How does a small protein hold on to a surface that mixes oily side chains, charged groups and the exposed backbone of a strand? Each needs a different kind of partner, and one fold has to supply them all. That is the problem posed by this site on a ComF family protein from Paenibacillaceae. All the structures and outcomes here are predicted by a model, and none is measured by experiment.

The target sequence is: MKDWLGRFKYRGDERLQLLFSGMFVSLFHRFLANQQWRAKDITLLTYVPLSSQRLEERGFNQAELFARGLGAAFRLPVVPLLERTRHTGKQSYKTREERIHDLRGVFVAEPSVVERLAADHHHIIIVDDVYTTGSTMNECARVIKEATPRSRVFSLTWAR

The starting minibinder, of 87 residues, is: LSFIFALREYDEDYVYIIFYIPVVHGGDTDTFVIYFKVPKTDEEEFEEEIEEIQEEVEELAEELQEAAEEGGDFEEVFEKIKKLAKQ

In silico complex, binder last:
């Protein structure tokens, strides 16, 4: 399992990507059924932007790839709604409080997208890959909720 | 090892979390769903609670997969899930 996921992240193996996309599609069907929604009830999908350091190391954003796979399967727009204003690097954190403080101000919502969304109620889904849910996803959701307070914001992640 | 998918909704007062746990047995896949409603209190306490829930769900996912491999009797794991899902 660990080797399989590592190959996907570093090699871009198309067959492994299709497998993971299929798992997300199946999960998304269950989510829609649980909410009693149709795909059209979702305004857009977005993803957590990768740090420049990680993008240089890997060459791609796995969260973006999964979001685009879902968008293709369900005919949903995939929008780069979030941008990084700075990058935190690989720092050893001593407490949860230090992690949370370091993330404040790192993300902003794209103004042109926010302008189009501000007058209405929306359902927005943020995708992240093997990233454990935590401070980064919470901050991304907070930024989107502040920019579009009438929206319902969801995140979709996985862990092994 | 199991895959666990987490879908979360961020509200003003709560984070709502649905865990989907696919379990493969007998050539089929069953998906177990666990729902939590977590109050947003102190940020530090909230983050700690989220991490604790995720760790417990990861343990349950392993137990569900083990039960599936041992014959598909999930009763003991269901009782643990009921205990965790109270919010």
């Amino acid at each position: 399992m660990k080797d399989w996921l590592g190959r996907f992240k570093y090699r871009g193996d198309e067959r492994l990507q299709l497998l993971f996309s299929g798992m997300f599609v199946s999960l998304f069907h269950r989510f829609l059924a649980n909410q009693q929604w149709r795909a059209k009830d979702i305004t857009l999908l977005t993803y957590v932007p990768l740090s420049s350091q990680r993008l240089e190391e890997r060459g791609f954003n796995q969260a973006e790839l999964f979001a685009r796979g879902l968008g293709a399967a369900f005919r949903l727009p995939v929008v780069p709604l979030l941008e990084r204003t700075r990058h935190t690097g690989k720092q050893s954190y001593k407490t949860r409080e230090e992690r949370i403080h370091d993330l404040r101000g790192v993300f902003v919502a794209e103004p042109s997208v926010v302008e189009r969304l501000a007058a209405d109620h929306h359902h927005i889904i943020i995708v992240d890959d093997v990233y454990t849910t935590g401070s980064t996803m919470n901050e991304c959701a907070r930024v989107i909720k502040e920019a579009t307070p009438r929206s319902r914001v969801f995140s979709l992640t996985w862990a092994r | 090892l199991s895959f666990i998918f987490a879908l979360r909704e961020y509200d003003e007062d709560y984070v709502y979390i649905i865990f989907y746990i696919p379990v493969v047995h007998g050539g089929d896949t069953d998906t177990f769903v666990i729902y939590f409603k977590v109050p947003k209190t102190d940020e530090e306490e909230f983050e700690e609670e989220i991490e604790e829930i995720q760790e417990e769900v990861e343990e349950l996912a392993e137990e569900l997969q083990e039960a599936a491999e041992e014959g598909g009797d999930f009763e003991e794991v269901f009782e643990k899930i009921k205990k965790l899902a109270k919010q």

Each mutant of the binder is compared with the baseline, the best design so far.

## Positions 5, 43 and 48

Binder F5 lies against target M23, F24, L27 and W158. In the binder's first helix, E43 meets target I100 and R104, and E48 touches target R96. Is complex formation favoured or disfavoured by F to Y at position 5, E to D at 43 and E to K at 48?

Neither, the model predicts, and the baseline stays. D43 keeps both partners, K48 has no stable one, and Y5 retains only target L27. The contacts do not explain why this thinner packing is tolerated.

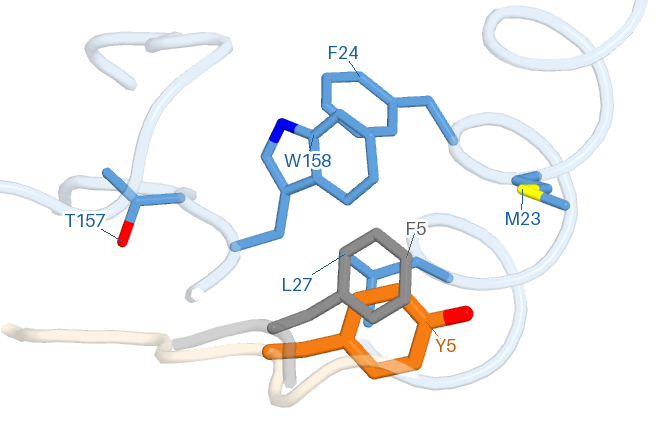
F to Y at position 5, with the old side chain gray, the new one orange, and target M23, F24, L27, T157 and W158 blue. The close-ups each come from a single predicted structure, whose polar contacts are dashed; only those that persist from model to model count as bonds in the text.

## Position 33

V33, on the binder's third strand, has no lasting contact with the target. Does V to R at position 33 strengthen or weaken the complex?

It strengthens the modelled complex, and this mutant becomes the baseline. R33 hydrogen-bonds to target N34, probably because its long, polar side chain reaches a partner that valine cannot.

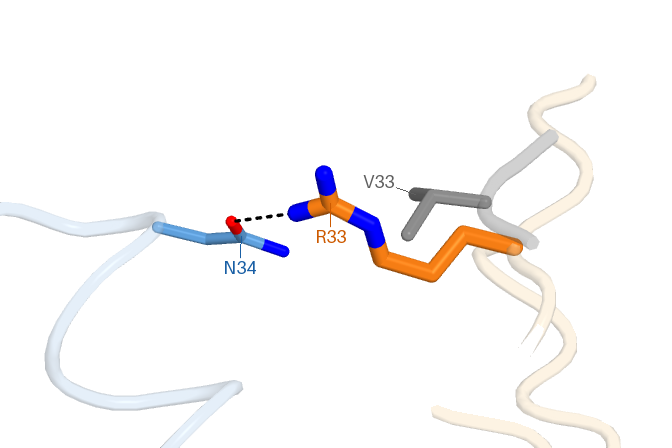
V to R at position 33, beside target N34.

## Positions 9, 44 and 48

Binder E9 forms a salt bridge with target R152 and rests on F154. Binder E44 sits near the like-charged target E97, while binder E48 pairs with target R96. Is binding preserved with E to I at position 9, E to D at 44 and E to R at 48?

No, predicted binding is reduced, and the mutant is dropped. I9 still touches target F154 and D44 grazes target I100, but both salt bridges disappear, as does the hydrogen bond from binder Y10 to target S155. Lost charge pairing is a plausible cause, though this mutant cannot tell us which pair matters.

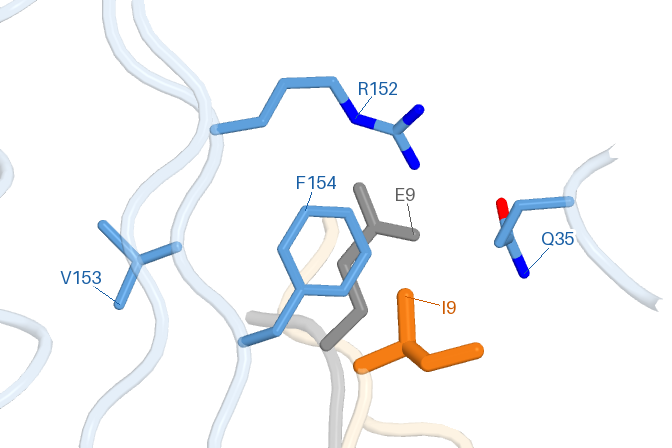
E to I at position 9, with target Q35, R152, V153 and F154.

## Position 48

Binder E48, again, pairs with target R96. Is complex formation favoured or disfavoured by E to R at position 48 alone?

Neither; computed formation is about the same, so the baseline stands. R48 finds no steady partner, which suggests that this salt bridge is dispensable and that the previous loss involves position 9 or 44.

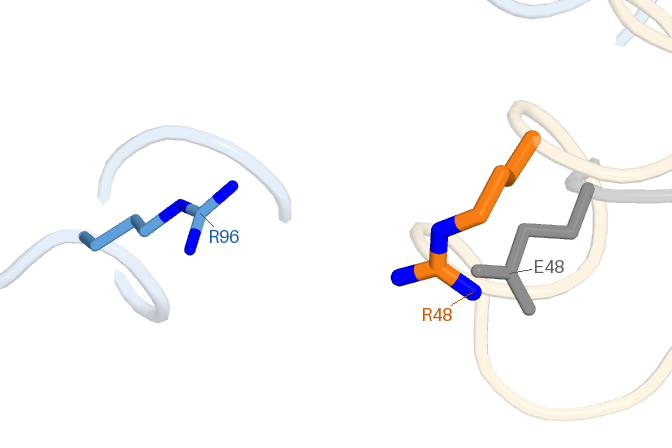
E to R at position 48, near target R96.

## Positions 2 and 50

Binder S2, in a loop, only brushes target R160, and binder I50 makes no consistent contact. Do S to A at position 2 and I to Q at 50 strengthen or weaken the complex?

They are predicted to strengthen it, and both are carried forward. A2 still brushes target R160, Q50 just reaches target G134, and binder Y10 gains contact with target F154. These small changes do not clearly explain the gain, and neither substitution can take the credit alone.

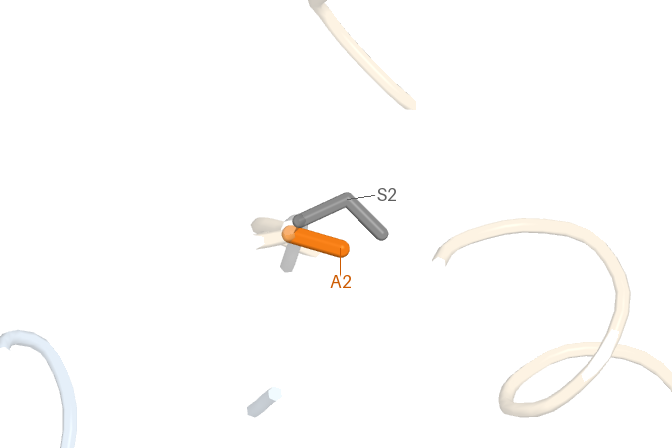
S to A at position 2, with no target residue close enough to be drawn.

## Positions 9, 20 and 50

Binder E9 pairs with target R152, binder Y20 leans on target L27, and binder Q50 skims target G134. Is binding preserved with E to N at position 9, Y to F at 20 and Q to N at 50?

No, predicted binding falls sharply, and the baseline is kept. N9 loses the salt bridge, F20 touches target M23 and L27, and N50 has no stable partner. The whole binder shifts, making some new contacts but pulling its E43 away from target I100 and R104. Removing the charge at position 9 is again a suspect, though the other substitutions may contribute.

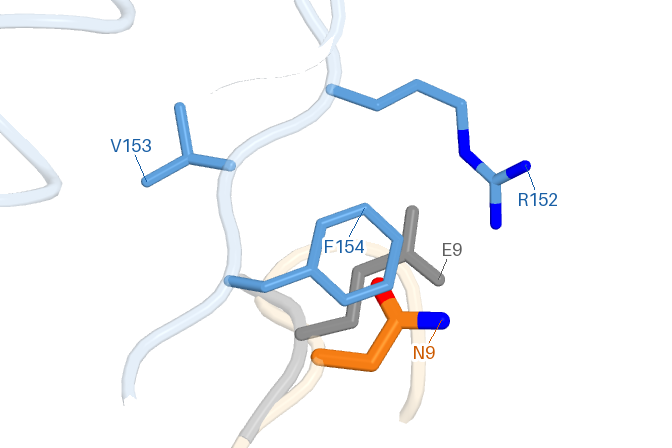
E to N at position 9, with target R152, V153 and F154.

## Positions 43, 44 and 51

Along the binder helix, E43 pairs with target R104, E44 lies near target E97, and E51 pairs with target R96 and R99. Is complex formation favoured or disfavoured by E to D at position 43, E to H at 44 and E to Y at 51?

Neither, by prediction, so none is kept. The salt bridges go, while H44 lies against target R96 and hydrogen-bonds to it. That bond and the relief of repulsion may offset the losses, or these bridges may simply be worth little.

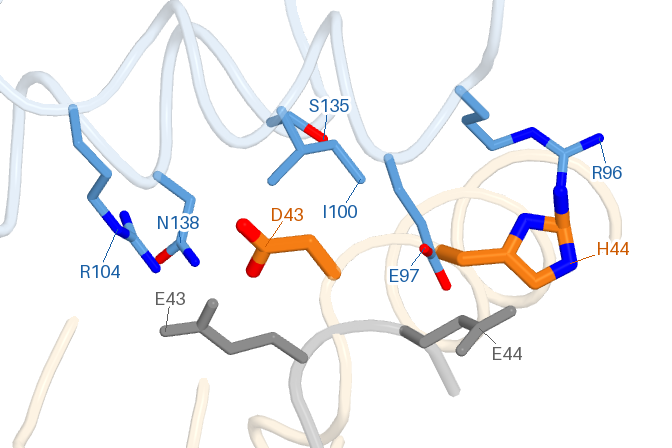
E to D at position 43 and E to H at 44, with target residues including R96, E97, I100 and R104.

## Position 40

K40, in a binder loop, makes only glancing contact with target N138. Does K to T at position 40 strengthen or weaken the complex?

It does neither in the model, and lysine stays. T40 has no regular contact, and there is probably little here to lose.

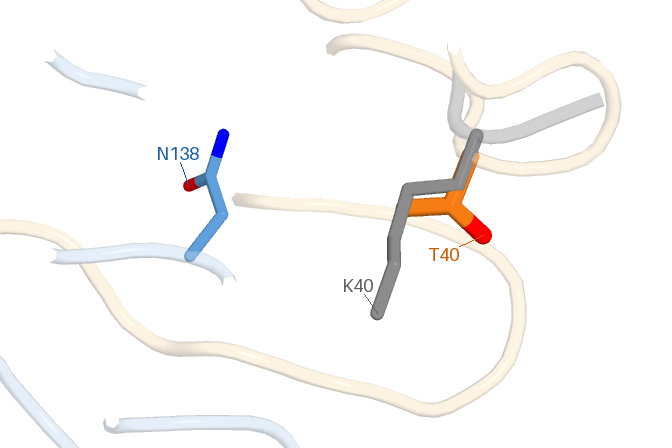
K to T at position 40, near target N138.

## Positions 33 and 58

In this baseline, binder R33 only grazes target N34, and binder E58 rests against target R160. Is binding preserved with R to N at position 33 and E to W at 58?

Yes, predicted binding is essentially preserved, and the baseline is unchanged. N33 loses touch, while the broad ring of W58 meets target M1 and R160, and binder E55 gains a salt bridge to that arginine. These additions may compensate for whatever R33 supplies.

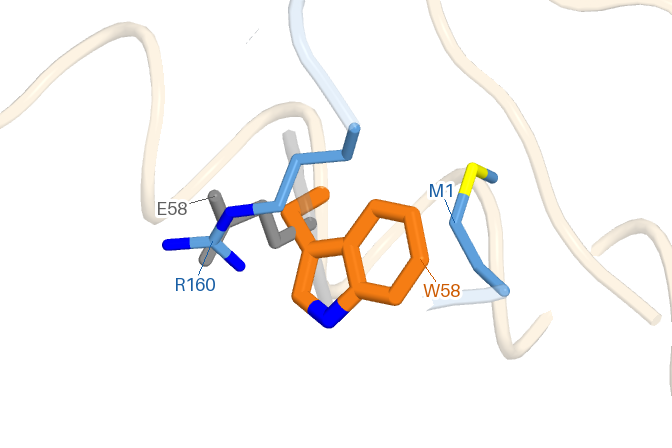
E to W at position 58, with target M1 and R160.

## Positions 7 and 9

On the binder's first strand, L7 touches target F31, and E9 pairs with target R152. Is complex formation favoured or disfavoured by L to I at position 7 and E to T at 9?

It is disfavoured in the prediction, and both are discarded. I7 keeps target F31 and adds L156, whereas T9 keeps target F154 but forms no salt bridge. Three different neutral residues at position 9 now accompany a loss, which points to the charge, although none is tested alone.

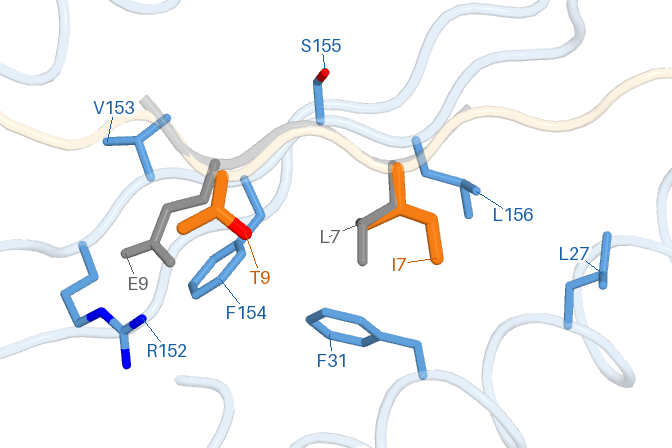
L to I at position 7 and E to T at 9, with target residues including F31, R152, F154 and L156.

## Position 31

T31, on the binder's third strand, sits against target R30. Does T to S at position 31 strengthen or weaken the complex?

The model says it does neither, so threonine remains. S31 holds the same contact, suggesting that threonine's extra methyl group adds little.

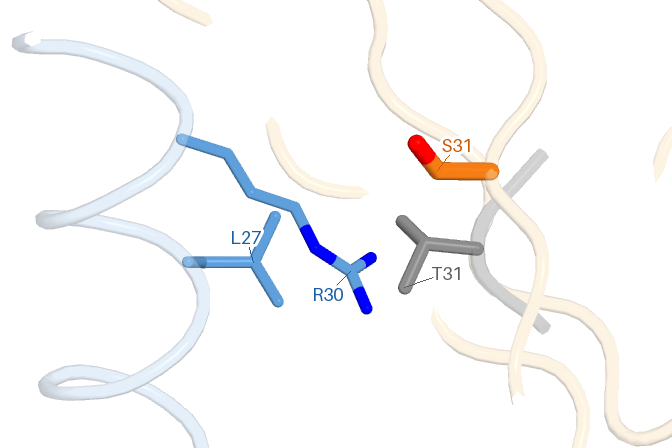
T to S at position 31, with target L27 and R30.

## Positions 44 and 58

Binder E44 lies close to the negative charge of target E97, and binder E58 touches target R160. Is binding preserved with E to L at position 44 and E to D at 58?

Yes, computed binding is much the same, and the baseline holds. L44 settles against target R96 and I100, and D58 keeps its partner, but binder E51 loses its bridge to target R99. Gains and losses may cancel.

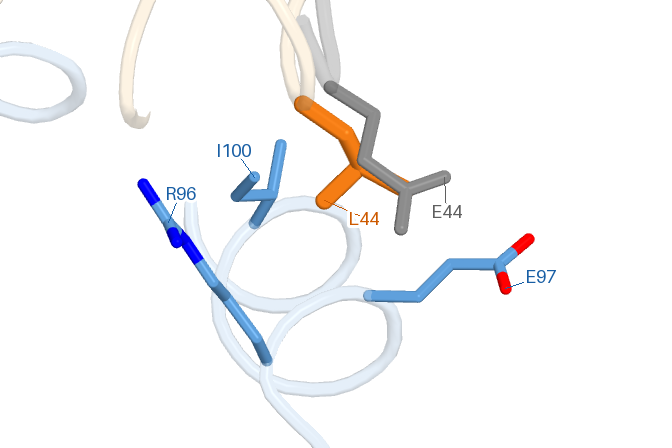
E to L at position 44, with target R96, E97 and I100.

## Positions 1, 4 and 31

Binder L1 touches target W4, binder I4 shares a backbone hydrogen bond with target A159, and binder T31 meets target R30. Is complex formation favoured or disfavoured by L to Q at position 1, I to V at 4 and T to W at 31?

It is favoured, the model predicts, and all three enter the baseline. Q1 only brushes target M1, V4 keeps the backbone bond, and W31 spreads across target S26, L27 and R30. The large ring covering more of this helix is the likeliest reason, though its effect is not isolated.

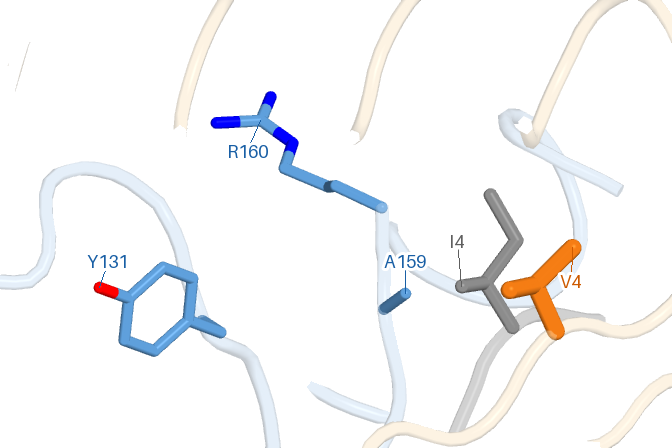
I to V at position 4, with target Y131, A159 and R160.

## Positions 6, 7 and 8

Binder A6 and R8 form backbone hydrogen bonds with target T157 and S155 respectively, and L7 between them touches target F31. Do A to L at position 6, L to V at 7 and R to Q at 8 strengthen or weaken the complex?

They do neither to the predicted complex and are left behind. Both backbone bonds persist, and V7 touches target F31 and L156. Strand pairing uses main-chain atoms, which probably explains the tolerance.

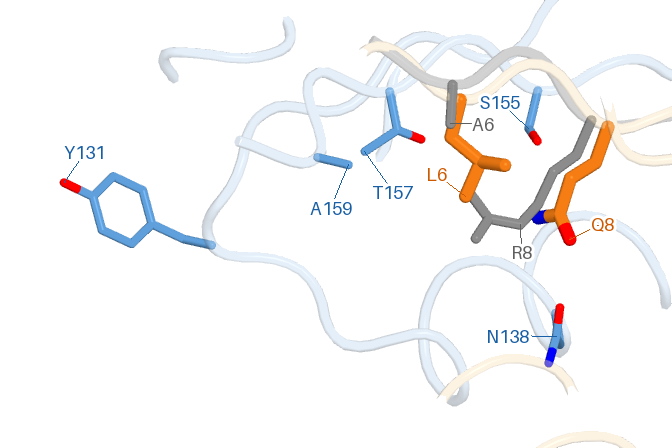
R to Q at position 8 and A to L at 6, with target residues including S155 and T157.

## Positions 3, 5 and 51

Binder F3 nestles among target M1, W4, F20 and M23, and binder F5 among target M23, F24, L27 and W158. Binder E51 pairs with target R96. Is binding preserved with F to H at position 3, F to D at 5 and E to D at 51?

No, predicted binding is greatly reduced, and the mutant is set aside. D51 keeps its bridge, but H3 touches only target M1 and W158, and D5 retains only target L27 while pairing with R30. That new salt bridge probably cannot repay the lost aromatic packing and the cost of placing a charge on an oily surface.

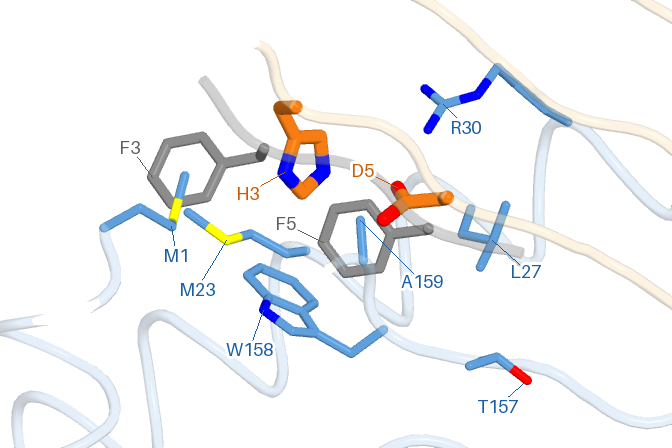
F to D at position 5 and F to H at 3, with target residues including M1, M23, L27, R30 and W158.

## What the target wants

The best design carries L to Q at position 1, S to A at 2, I to V at 4, T to W at 31, V to R at 33 and I to Q at 50. It is predicted to bind far better than the start, and its interface is modelled with confidence.

Its sequence is: QAFVFALREYDEDYVYIIFYIPVVHGGDTDWFRIYFKVPKTDEEEFEEEQEEIQEEVEELAEELQEAAEEGGDFEEVFEKIKKLAKQ

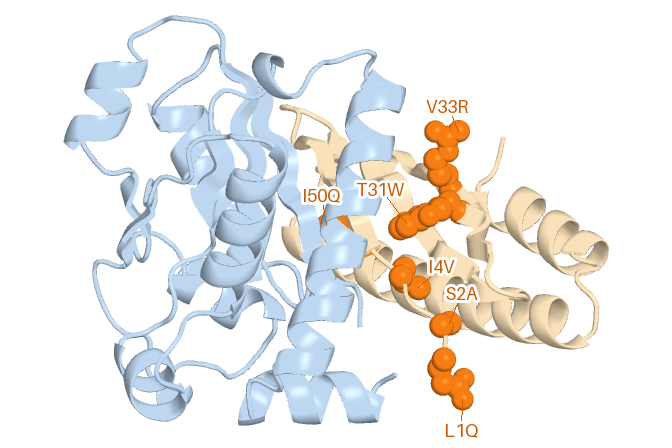
The whole final complex, with the target pale blue, the binder pale orange and side chains that differ from the start as orange spheres.

So what do the predictions favour? At the centre is a binder strand whose backbone at positions 4, 6, 8 and 10 pairs with target A159, T157, S155 and V153. At one end, aromatic rings at binder positions 3 and 5 cover the hydrophobic patch around target M23. At the other, an acidic residue at 9 meets target R152, and binder Y10 lies against target N138 and A141. A long polar side chain at 33 helps, apparently by reaching target N34, and a large aromatic at 31 probably helps too.

The binder's helix is more forgiving, with individual charges at 43, 44, 48, 51 and 58 appearing replaceable. What the predictions discourage, on the evidence of combined substitutions, is neutralising position 9 or trading the phenylalanines at 3 and 5 for smaller polar or charged side chains.